# Tuning a minibinder against a Micrococcales GAF domain-containing protein

Target sequence: MTGPEVHEENVRVELSAAAERMLAGVCGAAIRSLGATLVTVSLWRPEQHDLVRIASNLPAVYRVGGISSGLGADWVRQCVIDQVSFIAEDEAAVTSDAFEHHDVLAALNLGAAINAVIARNGVFYGCLNVLGPAGSFTEAQLIEADALAARLIDTLAGL

Starting binder: MEEIILKLLEELIKYVKDEEIKDFLESFKRHLKYLISKKKNSKDPEEREKIEEAIERLIKELLDFLINNFR

Predicted starting complex, target first:
Amino acid sequence: MTGPEVHEENVRVELSAAAERMLAGVCGAAIRSLGATLVTVSLWRPEQHDLVRIASNLPAVYRVGGISSGLGADWVRQCVIDQVSFIAEDEAAVTSDAFEHHDVLAALNLGAAINAVIARNGVFYGCLNVLGPAGSFTEAQLIEADALAARLIDTLAGL
Amino acid sequence: MEEIILKLLEELIKYVKDEEIKDFLESFKRHLKYLISKKKNSKDPEEREKIEEAIERLIKELLDFLINNFR
């Protein structure tokens, strides 16, 4: 028997069939309409001060249940506290301390990112995250990502 | 002008029944406020110019959104 590889502990977030369909639908729409290479959805855990990935179009590389911790202070202020979506238009902004897996980003040619905030009434639930080649995203894509993120608010709030 | 757009958004949000559209408009409003504040606090003319351009693009995208949702 090949035993499971020992990894750092992952969080399992239980998702209803409806939640899984909504997440998959929004991720698919983001790939098609934004030209994203990588799409994930992160769930905010306020007590742990971290993000748990609950959806990924590339789960072999960005696994569901993976945790993002040690988030950059500026990113937290903007996205979590002020609840303003974040856009990184080029490689310098994408490789900041706010992003994990810099070597994977380079290997996948991911030089642009949007973190579209999923929030309502002052409560931050998480982000829809889309990444693609440098220059892929401007304000037009940010608006579309925010519209897609709005579709996820009820799903994340119900978790 | 940005303040007029913000007040328009605040009134429109009260009127909108569709929660998804309302959530989008709230997110748009937060982003616009953020850029306006960032412009006011910036001492760098090149930075202010870039922020002004971002505000203009965001307002254009809002207008396109409104047109699509009132046809």

None of these binders has been made or tested, so every structure and binding effect here is a prediction.

## Helix 2 and its neighbors

Q: What happens when the binder takes Glu19 to Lys, Phe24 to Met, His31 to Val and Ala54 to His together?

A: Computed binding goes down sharply, and the mutant cannot be placed reliably. Originally, Glu19 forms a salt bridge with target Arg120, Phe24 covers target Ile143, Asp146 and Ala147, His31 touches target Val84, and Ala54 grazes target Glu139. Lysine might repel Arg120, but no single mutation can be blamed.

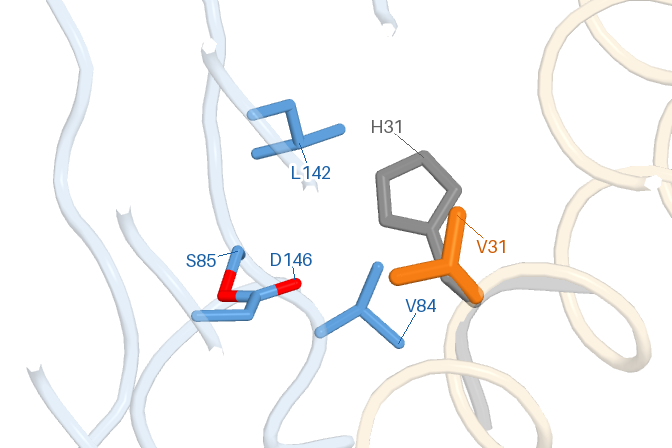
His31 to Val, overlaid on the earlier pose near target Val84, Ser85, Leu142 and Asp146, with the old side chain gray, the new one orange and target residues blue. Here and below, any dashes link polar atoms that lie close in one sampled model; the description keeps to bonds found in a majority of the models.

Q: What about Glu19 to Gln alone?

A: This is a better predicted binder and becomes the running best. Neutral glutamine rests against target Arg120 without the salt bridge, while binder Leu58 loses target Ile143. The contacts do not explain the gain, though binder Asp23 already pairs with Arg120, perhaps making another acid unnecessary.

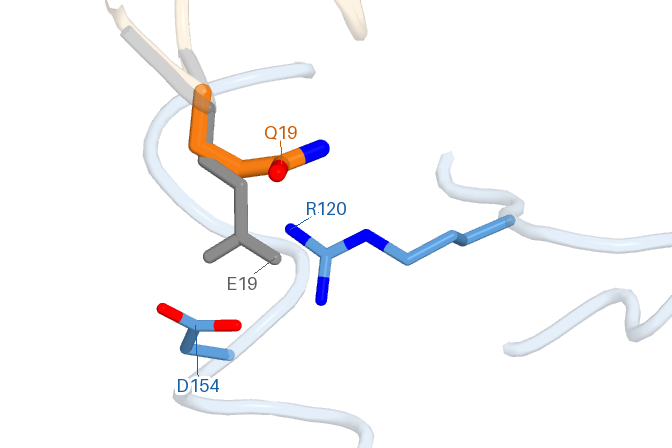
Glu19 to Gln beside target Arg120 and Asp154.

Q: How do Phe24 to Leu, Tyr34 to Leu, Leu58 to Asn and Glu61 to Met fare?

A: Together they are expected to hurt. Leu24 no longer reaches target Ile143, and Leu34, lacking a hydroxyl, loses the hydrogen bond to target Gln78. Asn58 only skims target Glu139, and Met61 trades target Ala140 for Ile143. Any of these changes could contribute.

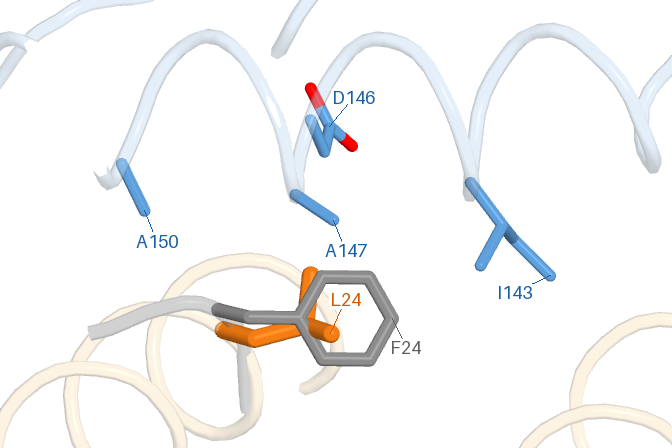
Phe24 to Leu near target Ile143, Asp146, Ala147 and Ala150.

Q: What do Asp23 to Glu and Arg30 to His do?

A: The calculation strongly disfavors the pair and finds no trustworthy placement. Asp23 had bridged to target Arg120 and touched Ile153, while Arg30 had hydrogen-bonded to the backbone of target Gln83. Both contacts may depend on reach, since glutamate is longer than aspartate and histidine shorter than arginine.

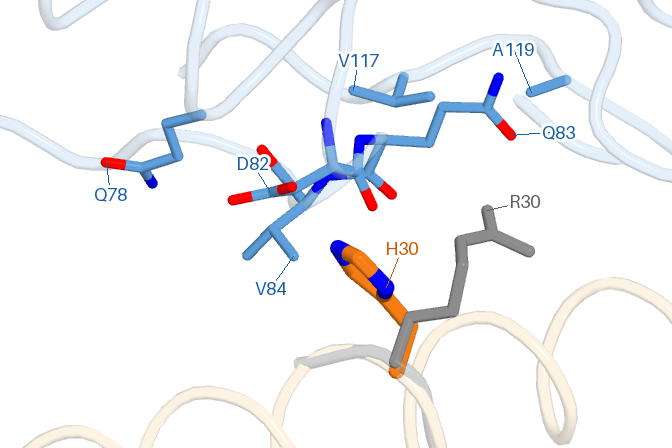
Arg30 to His, overlaid on the earlier pose near target Asp82, Gln83 and Val84.

Q: And Glu20 to Asp with Tyr34 to Gln?

A: Computed binding is about unchanged, and the running best stays. The binder sits differently, however. Where Glu20 leaned on target Arg151, Asp20 forms salt bridges with target Arg32 and Arg151, while Gln34 gives up tyrosine's hold on target Gln78 and Val84. This says little about either mutation in the original pose.

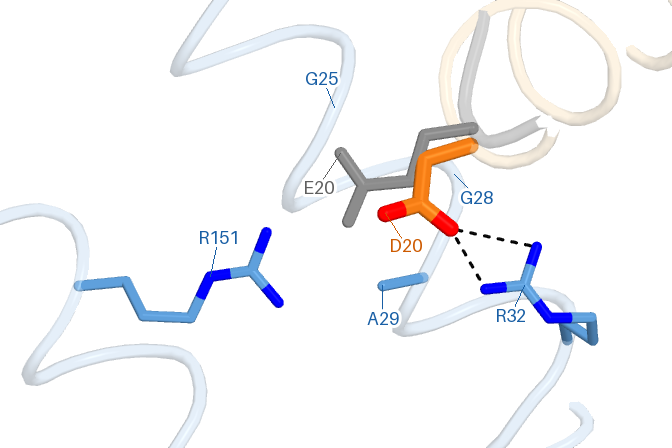
Glu20 to Asp near target Gly25, Ala29, Arg32 and Arg151, with the old binder overlaid on the new pose.

## Helix 3 and the patch around Glu139

Q: What does Leu62 to Ile do?

A: It is predicted to weaken binding greatly, leaving the complex poorly defined. Leu62 lies at most on the fringe of target Ile143, so contacts do not explain this. Isoleucine branches closer to the backbone and might fit poorly among this design's other side chains.

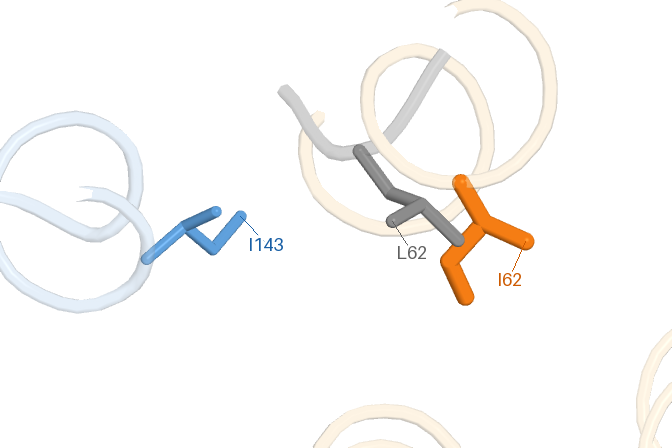
Leu62 to Ile beside target Ile143.

Q: How about Ser27 to Arg, Arg30 to Trp, Ala54 to Lys and Leu58 to His?

A: This mutant is a much poorer predicted binder, with no dependable docking arrangement. Ser27 had lain just against target Ser85 and Asp146, where arginine may lack room. Arg30's bond to target Gln83 and Leu58's contact with target Glu139 are also at stake, so the cause is unresolved.

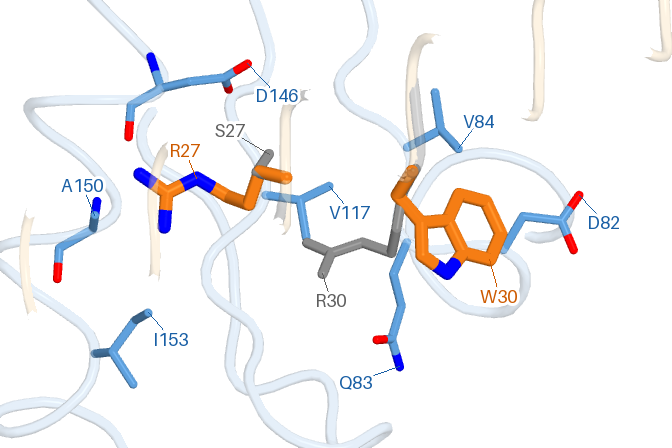
Arg30 to Trp and Ser27 to Arg, overlaid on the earlier pose near target Gln83, Val84 and Asp146.

Q: What comes of Ala54 to Arg?

A: Computed binding goes up, giving a new running best. Alanine hardly reached target Glu139, whereas arginine forms salt bridges with both Glu139 and target Glu89. A long, positive side chain appears to suit this acidic patch.

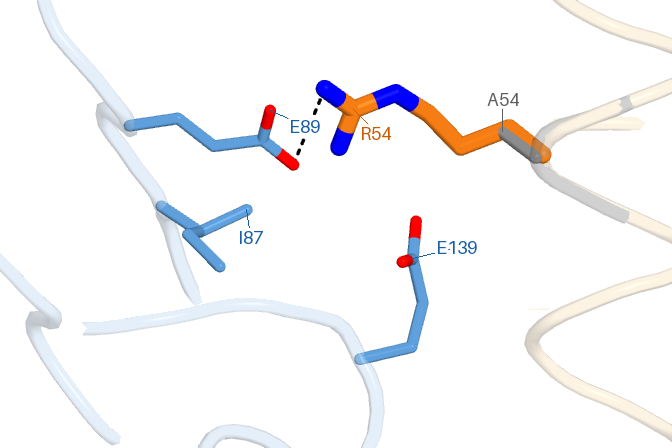
Ala54 to Arg near target Ile87, Glu89 and Glu139.

## Facing the target helix from Ile143 to Arg151

Q: What if Gln19 to Glu is combined with Glu20 to Asp?

A: The calculation disfavors this mutant. Glu19 regains its salt bridge with target Arg120, and the shorter Asp20 still touches target Arg151. The result fits the earlier preference for Gln19, although Asp20 may share responsibility.

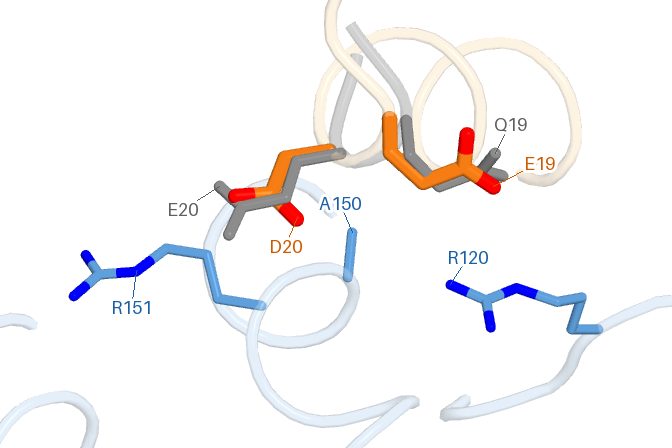
Glu20 to Asp and Gln19 to Glu near target Arg120, Ala150 and Arg151.

Q: What is the effect of Ser27 to Ala?

A: It is expected to hurt considerably. Alanine settles against target Asp146, which serine only brushed, and binder His31 gains a hydrogen bond to that residue. Meanwhile, binder Asp23, Phe24 and Glu61 lose target Ile153, Asp146 and Glu139, respectively. In this design, those losses may outweigh the gains.

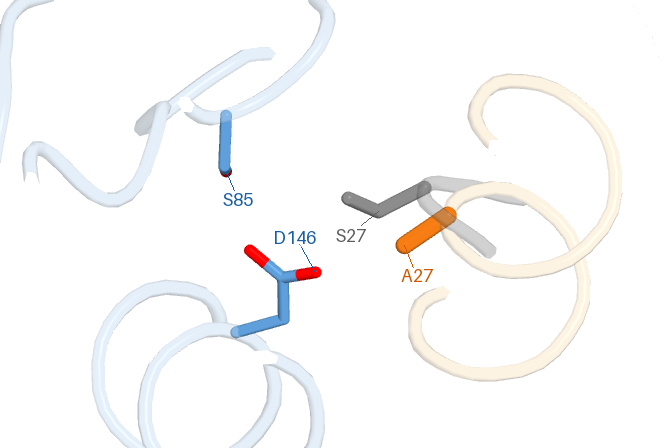
Ser27 to Ala beside target Ser85 and Asp146.

Q: How does Phe24 to Thr fare alongside Leu62 to Ile?

A: The pair is predicted to strengthen binding and joins the running best. Of phenylalanine's target partners, threonine keeps only Ala147, and Ile62 just grazes target Ile143. Binder Ser27 now meets target Asp146, and His31 reaches target Leu142. Removing the ring may let helix 2 settle closer. Ile62 was disfavored earlier, so its surroundings seem to matter, but Thr24 is never tried alone.

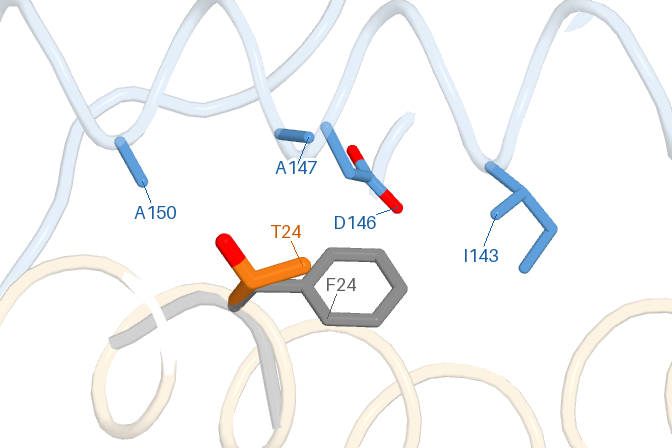
Phe24 to Thr near target Ile143, Asp146, Ala147 and Ala150.

## Around the rim of the interface

Q: What does Asn69 to Lys change?

A: Predicted binding stays about level, and the mutation is not kept. Neither side chain engages the target consistently, which probably explains the indifference.

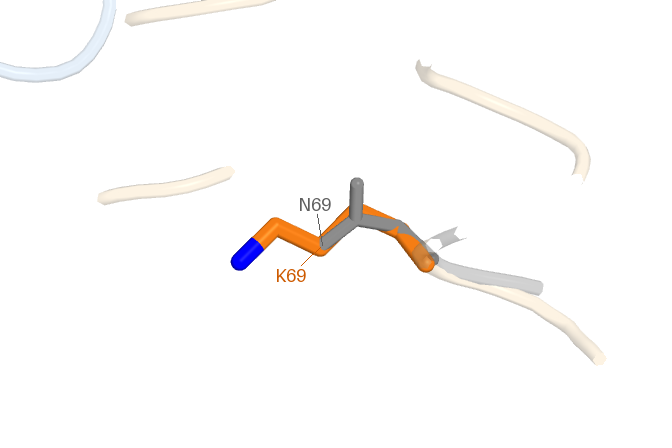
Asn69 to Lys, with no target residue near enough to draw.

Q: What about Arg30 to Val?

A: Computed binding drops steeply, and the binder adopts another pose, with Val30 against target Ile81. Valine's side chain cannot donate arginine's hydrogen bond to the target Gln83 backbone. Since the His30 and Trp30 mutants also fared badly, that long-reaching bond may help fix the orientation.

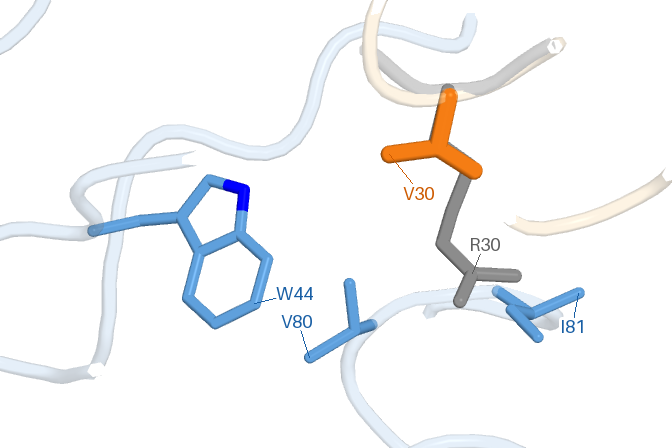
Arg30 to Val near target Trp44, Val80 and Ile81, with the old binder overlaid on the new pose.

Q: What follows from Thr24 to Ile, Ser27 to Thr, Arg54 to Asn and Leu58 to Lys?

A: The set is strongly disfavored by the calculation. Ile24 and Thr27 keep their target partners, Ala147 and Asp146. Lys58 gains a salt bridge with target Glu139, but Asn54 and binder Arg57 lose theirs, and binder Tyr34 loses its hydrogen bond to target Gln78. The new charge pair apparently cannot compensate.

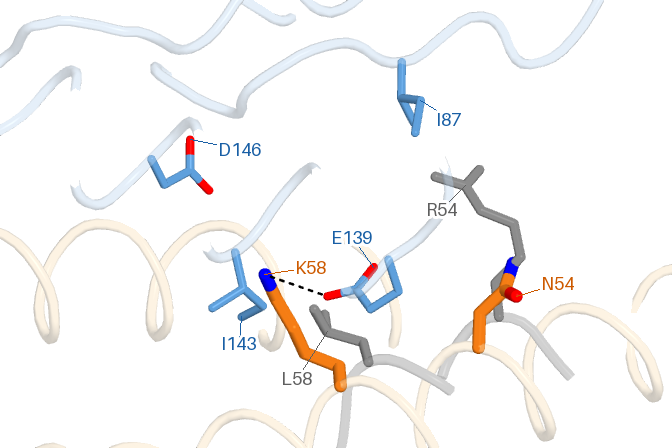
Leu58 to Lys and Arg54 to Asn near target Ile87, Glu139 and Ile143.

Q: And Glu20 to Tyr?

A: This is a far poorer predicted binder. Glutamate lay against target Ala150 and Arg151, but tyrosine holds neither, and the pose shifts. Binder Ser27 and His31 gain hydrogen bonds to target Asp146, while Gln19 and Asp23 let go of target Arg120. An acid probably suits this positive corner better than a bulky ring.

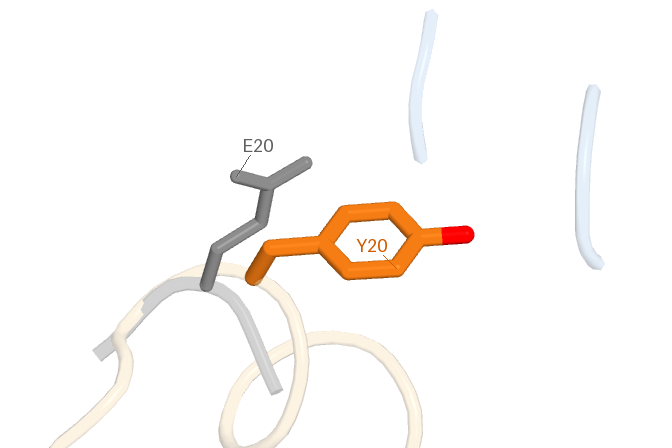
Glu20 to Tyr, with the old binder overlaid on the new pose and no target residue near enough to draw.

Q: How do Ser27 to Ala, Lys29 to Arg, Leu63 to Phe and Asn69 to Lys perform together?

A: They are expected to help, and all enter the running best. Ala27 keeps serine's contact with target Asp146, and binder His31 gains a hydrogen bond to the target Ser85 backbone. The other mutated positions have no lasting target contact. Ala27 was costly with Phe24 present, so Thr24 may accommodate it better, though no mutation can be credited individually.

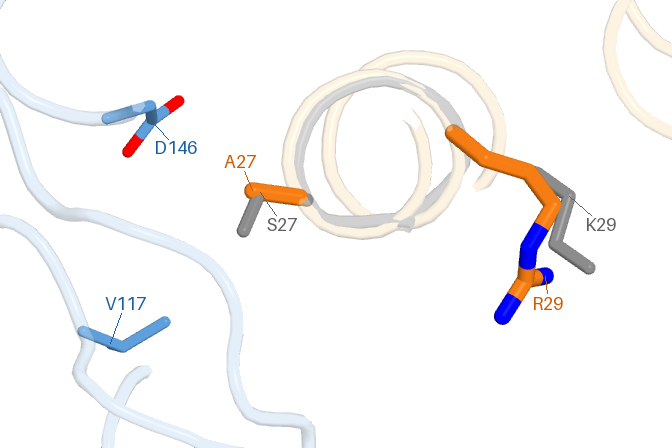
Ser27 to Ala and Lys29 to Arg, with target Val117 and Asp146.

Q: What happens with Arg57 to Glu?

A: Binding is predicted to weaken markedly, and the binder docks differently. Arginine lay along target Glu139 and formed a salt bridge with it, whereas glutamate finds no stable partner. Repulsion between the acids is a likely cause.

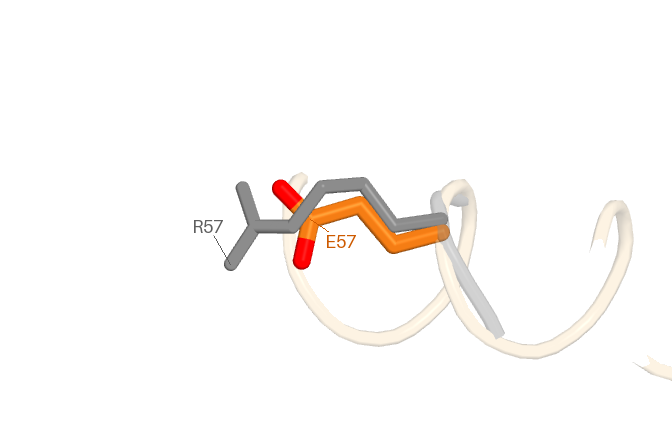
Arg57 to Glu, with the old binder overlaid on the new pose and no target residue near enough to draw.

## What this target wants

The best design overall carries Gln19, Thr24, Ala27, Arg29, Arg54, Ile62, Phe63 and Lys69. It is a far better predicted binder than the start, with a confidently modelled interface.

Final binder: MEEIILKLLEELIKYVKDQEIKDTLEAFRRHLKYLISKKKNSKDPEEREKIEERIERLIKEIFDFLINKFR

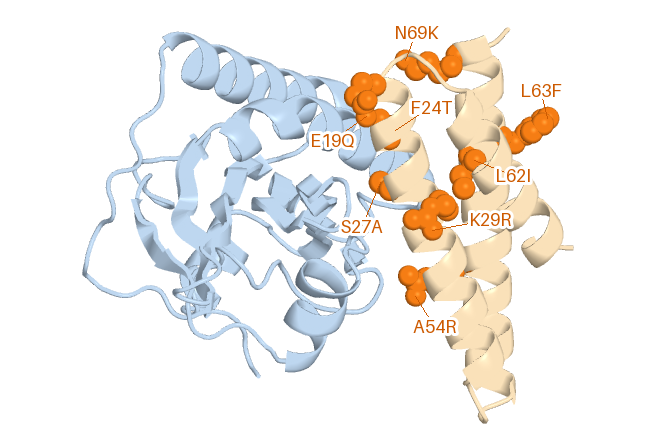
The final complex, with the target pale blue, the binder pale orange and side chains that differ from the start as orange spheres.

On binder helix 2, the predictions favor neutral Gln19 and acidic Asp23 facing target Arg120, with Glu20 beside target Arg151. Arg30, His31 and Tyr34 supply hydrogen bonds to target Gln83, Ser85 and Gln78, respectively. Small Thr24 and Ala27 fit against target Ala147 and Asp146, though both are favored only in combination with other mutations.

On helix 3, the predictions favor arginines at 54 and 57, facing target Glu89 and Glu139. Between the charged patches, binder Phe28 and Phe65 cover the hydrophobic target Ile143, with Glu61 alongside.

The calculation argues against an acid at binder position 57, a bulky ring at 20 and replacing Arg30. It also cautions against assuming that a mutation transfers between designs: Ala27 and Ile62 are each strongly disfavored alone in earlier ones, yet both belong to the best.